# Mutating a minibinder against the collagen X C1q domain

The target was the C1q domain of the bovine collagen alpha-1(X) chain.

Target sequence: TGMPVSAFTVILSKAYPAIGTPIPFDKILYNKQQHYDPRTGIFTCKIPGIYYFSYHIHVKGTHAWVGLYKNGTPVMYTYDEYIKGYLDQASGSAVIDLTENDQVWLQLPNAGSNGLYSPEYVHSSFSGFLVAPM

Starting minibinder: SLALVESNIRHLEEQLEKVEKHSGGMSPEEKEEILRVLRDALRQAKALRRYLKNNKGGDSFFFFFFFFR

In silico complex, binder last:
Amino acid sequence: TGMPVSAFTVILSKAYPAIGTPIPFDKILYNKQQHYDPRTGIFTCKIPGIYYFSYHIHVKGTHAWVGLYKNGTPVMYTYDEYIKGYLDQASGSAVIDLTENDQVWLQLPNAGSNGLYSPEYVHSSFSGFLVAPM
Amino acid sequence: SLALVESNIRHLEEQLEKVEKHSGGMSPEEKEEILRVLRDALRQAKALRRYLKNNKGGDSFFFFFFFFR
């Protein structure tokens, strides 16, 4: 009678991913339930409930505009202004409810603000977990 | 649970103030789109807070139905 678990923490191994599609955070720190798919970048809800998502991005080269999407609709944005000569970090988080098969992902909606940086030794990351089933 | 939602609301309020006050680097259209999404996120987080506070009572089903589509 244990509590259900749905959780992941994933890391982006290559900077400047494609715009307009889910970002595939390809390096797994935790994904035991495999509800996050590192090939597509999509988390799929298997346990309806209240979820917490957070992301931490590095910004270099240009501004960064990152969106957290639920079923194709942006539910959270983070924007960070790049200043030449600096490496910056920005983050976002959201508590949202999900029903079975809802899909959640991070995406760069704007080509002009695509400065998402993630070198081998300073990673951008994405995490989520079930807070409470509903 | 409720504590996490309260923290999220405060974070969203801070992000909104930051974007409203520090608009450098954004076009007016980009700023408005970002503000729209953040305001909606805040509204939904506040609705979730109300749901969680009312989860002990009889209104939770109808509130949940209307706010969590």

All structures and effects on binding described here are a computational model's estimates, presumably sensible but never measured.

## Step 1: L4I

Leu4, in the binder's first helix, rested against the target's Tyr52 and Val131. Changing it to isoleucine left computed binding about the same, and the starting design remained the template. The mutant could not be placed reliably on the target, so its contacts offered no explanation.

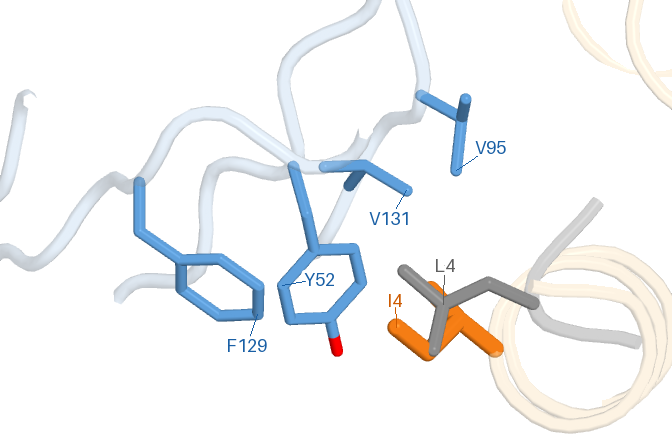
L4I, with the old side chain in gray, the new one in orange, and the target's Tyr52, Val95, Phe129 and Val131 in blue. Each close-up shows one of several predicted models, with close polar atoms joined by dashes; the text follows the consensus of the predictions, so the two can differ.

## Step 2: E33I

In the second helix, isoleucine replaced Glu33, which lay against the target's Trp65 and Tyr77 and hydrogen-bonded to that tyrosine. The mutant ranked level with the template and was not kept. Its position on the target was too uncertain to show what isoleucine did.

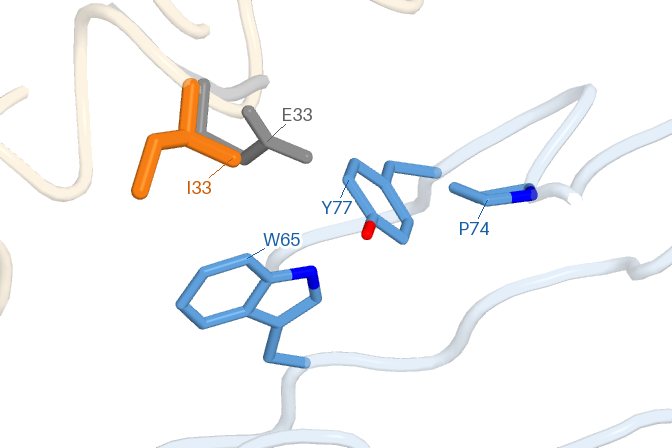
E33I beside the target's Trp65, Pro74 and Tyr77.

## Step 3: V5I

This mutation slightly enlarged Val5, a first-helix residue touching the target's Val95. It was predicted to be tolerated without benefit, and the template stood.

Ile5 met the same valine. Nearby, the binder's Asn8 gained hydrogen bonds to the target backbone at Ser93 and Val95, and its Leu4 exchanged the target's Val131 for Phe129. The binder's Gly25 lost a backbone hydrogen bond to the target's Tyr79, so gains and losses may have balanced.

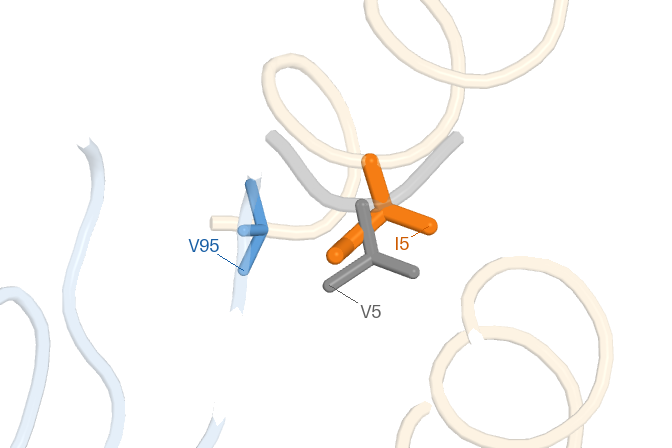
V5I beside the target's Val95.

## Step 4: F68L

Phe68, in the binder's C-terminal tail, had no lasting contact with the target. With leucine there, the ranking hardly moved, and the mutation was set aside. The binder shifted and some contacts rearranged, but Leu68 found no regular partner either, which probably explained the indifference.

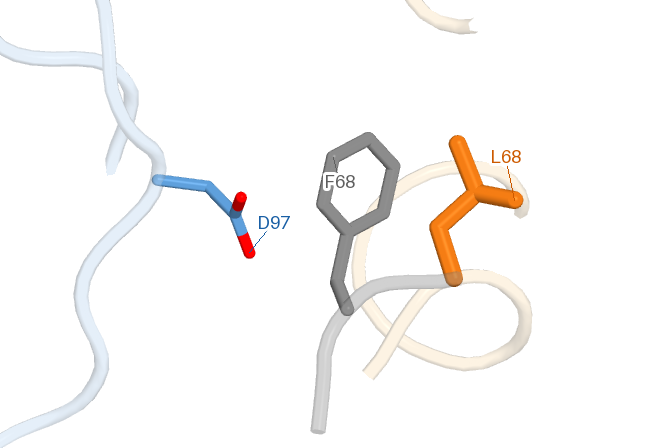
F68L shown with the target's Asp97.

## Step 5: H11D

Aspartate replaced His11 of the first helix, which only grazed the target's Ser91, Gly92 and Ser93. The mutant was predicted to bind more tightly and became the template.

Asp11 hydrogen-bonded to the target's Ser93. The binder's Asn8 again bonded to the target backbone, and its Leu4 reached the target's Phe129, but both changes had accompanied V5I without benefit. The likelier source of the gain was the aspartate itself, whose short carboxylate side chain is a good acceptor for a serine hydroxyl or a backbone NH.

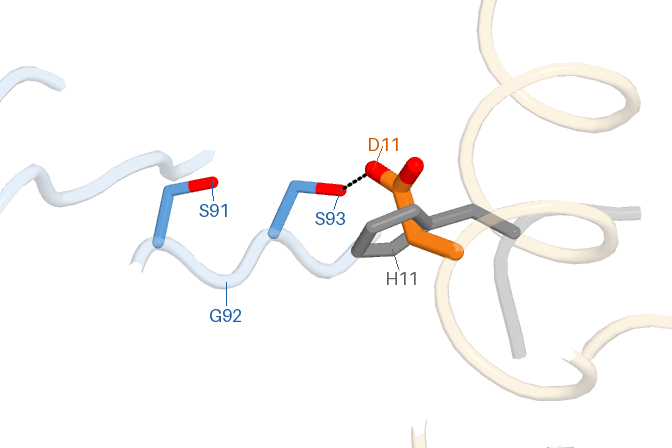
H11D beside the target's Ser91, Gly92 and Ser93.

## Step 6: E33F

The binder's Glu33, still lying on the target's Trp65 and bonded to its Tyr77, was changed to phenylalanine. Computed binding went down sharply, and glutamate stayed. No dependable arrangement of the complex emerged. Phenylalanine could not have preserved the hydrogen bond, but neither could isoleucine, which had been neutral on the earlier template, so that loss alone did not explain the drop.

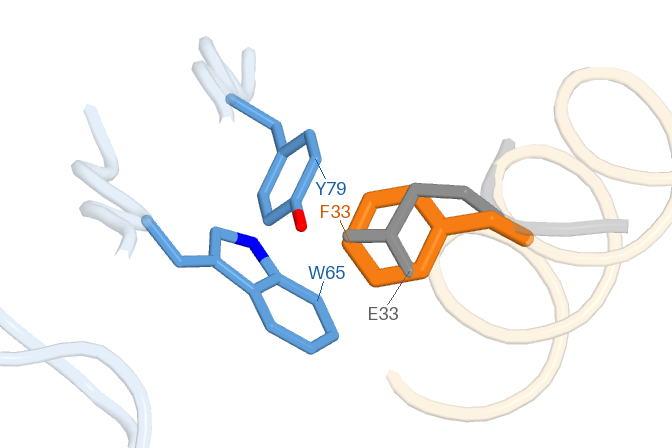
E33F with the target's Trp65 and Tyr79, the old binder superimposed on the new pose.

## Step 7: L38N

Leu38 of the second helix, in hydrophobic contact with the target's Met76, became asparagine. This mutation was predicted to be advantageous and joined H11D in the template.

Asn38 lay against the target's Tyr77 and hydrogen-bonded to its backbone. In the binder's third helix, Phe61 and Phe65 picked up contacts with the target's Ile50 and Asp97, respectively. The amide probably helped by satisfying an exposed backbone group of the target strand, which leucine could not do.

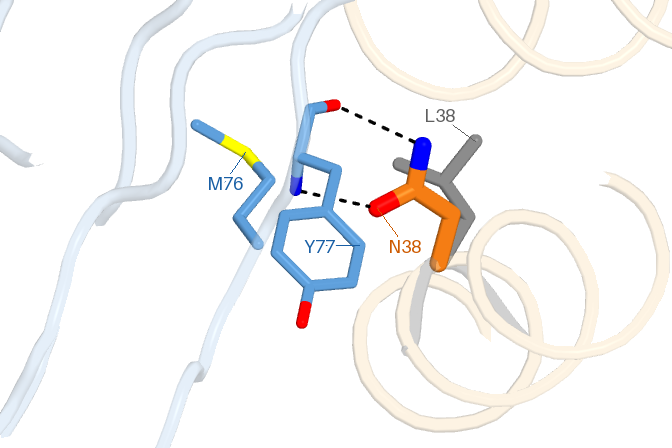
L38N beside the target's Met76 and Tyr77.

## Step 8: N38V

Valine next took the place of Asn38, the new partner of the target's Tyr77 backbone. The design ranked lower and was dropped.

Val38 scarcely reached the tyrosine. The binder's Gln15 also lost its hold on the target's Thr78 and Tyr79, and new contacts elsewhere apparently did not compensate. The result supported the idea that position 38 depended on hydrogen bonding.

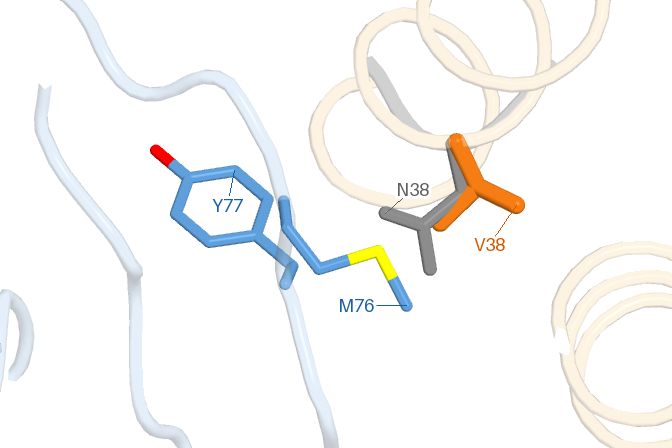
N38V beside the target's Met76 and Tyr77.

## Step 9: E30I

Glu30, in the second helix, touched the target's Trp65 and hydrogen-bonded to its Asn110. An isoleucine version was expected to bind about equally well and was not adopted. Ile30 touched both residues without the hydrogen bond, suggesting that nonpolar packing could roughly make up for it.

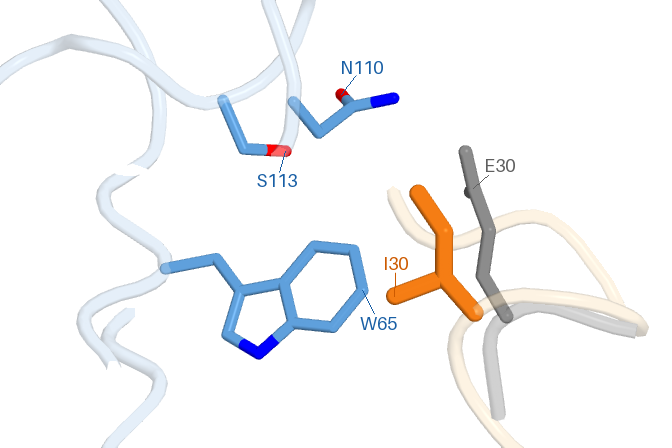
E30I beside the target's Trp65, Asn110 and Ser113.

## Step 10: N38W

This step exchanged the binder's Asn38, bonded to the target backbone at Tyr77, for tryptophan. The mutant was expected to be a far weaker binder, so asparagine was retained. The complex could not be modelled with confidence, though an indole was plausibly too bulky for a site that suited a small amide.

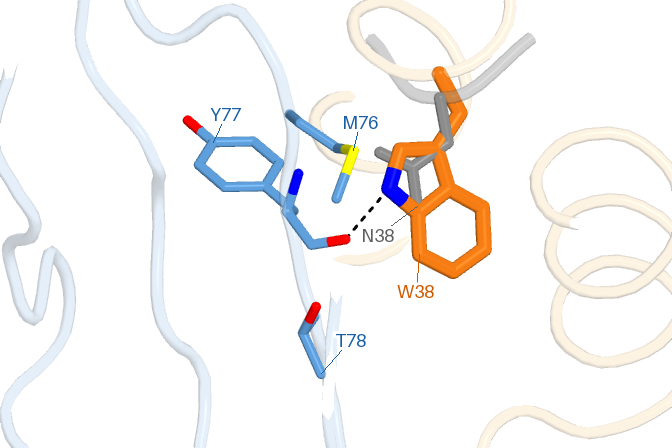
N38W with the target's Met76, Tyr77 and Thr78.

## Step 11: E33W

Tryptophan was also tried in place of the binder's Glu33, the neighbor of the target's Trp65 and Tyr77. Computed binding was essentially unchanged, and the template kept glutamate.

Trp33 leaned on the target's Pro74 and Tyr77 and still hydrogen-bonded to the tyrosine. Size alone was therefore unlikely to have been the trouble with phenylalanine, although the templates differed.

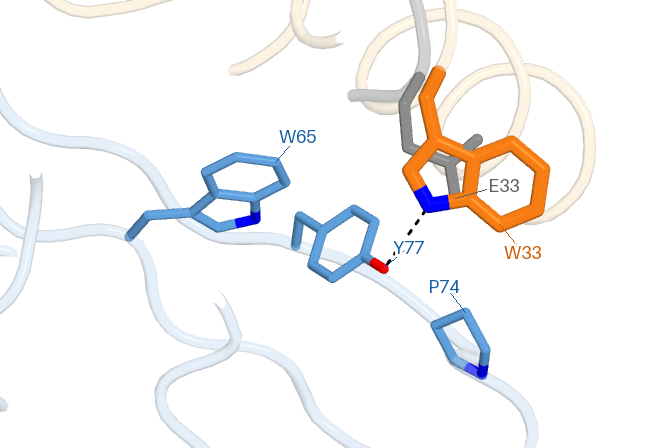
E33W beside the target's Trp65, Pro74 and Tyr77.

## Step 12: M26F

Met26, in the loop between the binder's first two helices, sat against the target's Tyr79. With phenylalanine there, the design was predicted to bind more weakly and was discarded.

Phe26 still touched that tyrosine, as the binder's His22 now did, but its Ile34 no longer reached it. The rigid ring may have disturbed packing that flexible methionine allowed.

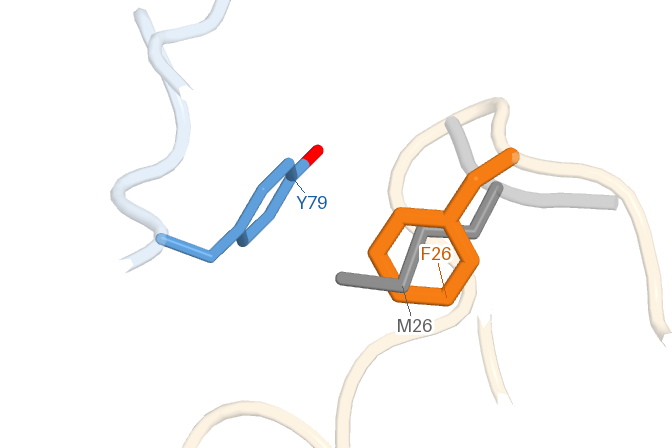
M26F beside the target's Tyr79.

## Step 13: K18R

Arginine replaced Lys18, which formed a salt bridge from the first helix to the target's Asp80. The two designs ranked about equally, and lysine stayed. Arg18 made the same bridge, so either positive side chain seemed to serve.

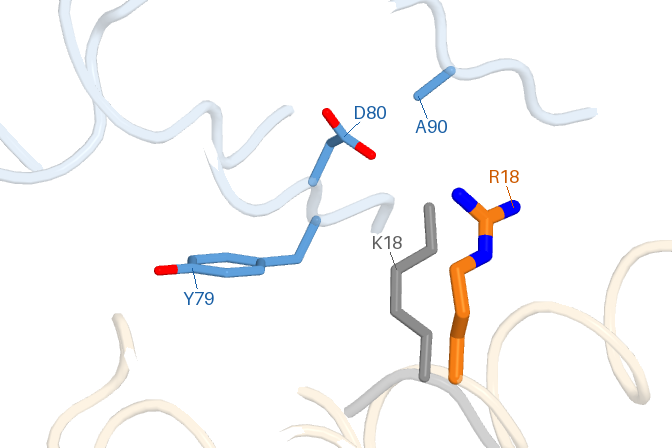
K18R beside the target's Tyr79, Asp80 and Ala90.

## Step 14: N8M

Asn8 of the first helix touched the target's Ala94 and hydrogen-bonded to the backbone on either side, at Ser93 and Val95. When it was changed to methionine, computed binding went up, and the mutation was kept.

Met8 lay along Ser93, Ala94 and Val95 of the target without those bonds. Covering this largely nonpolar stretch was probably worth more than the amide's hydrogen bonds, which come at the cost of shedding water.

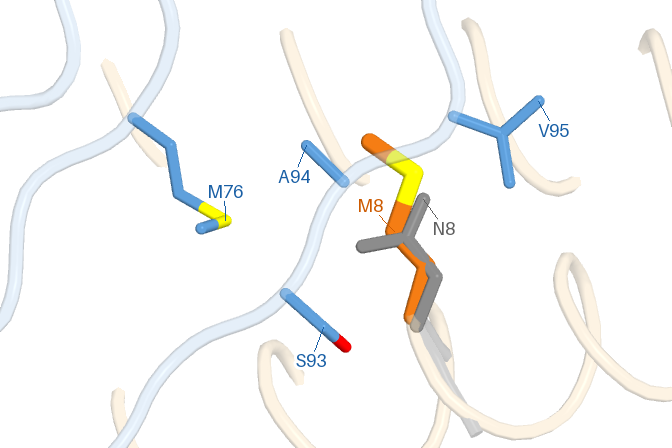
N8M beside the target's Met76, Ser93, Ala94 and Val95.

## The design with N8M, H11D and L38N

The best design carried these three mutations and ranked far higher than the starting one. Its interface was predicted with moderate confidence.

Final sequence: SLALVESMIRDLEEQLEKVEKHSGGMSPEEKEEILRVNRDALRQAKALRRYLKNNKGGDSFFFFFFFFR

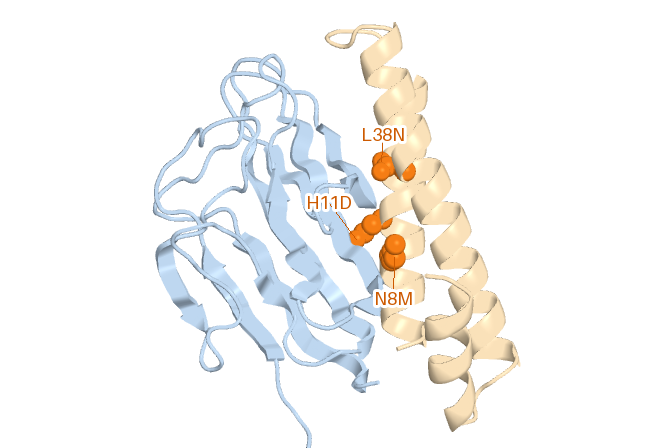
The final complex, with the target in pale blue, the binder in pale orange, and the side chains changed by N8M, H11D and L38N as orange spheres.

## What the predictions favored

Along the target strand from Ser93 to Val95, the predictions favored a flexible nonpolar side chain at binder position 8 and a short hydrogen-bond acceptor at 11. At position 38 they favored a small amide able to bond to the target's Tyr77 backbone. Asparagine was thus worth introducing at one site and replacing at another: the value of a backbone hydrogen bond appeared to depend on its surroundings.

Nonpolar binder residues carried much of the remaining modelled interface. Leu4 covered the target's Tyr52, Phe129 and Val131, while Met26, Ile34 and Val37 together covered its Trp65, Tyr77 and Tyr79. Either lysine or arginine at position 18 paired with the target's Asp80, and the mutations tried at binder positions 4, 5, 30 and 68 made little predicted difference.

The predictions argued against nonpolar side chains at binder position 38, especially bulky tryptophan, and against phenylalanine at 26 or 33, even though both positions faced aromatic residues on the target.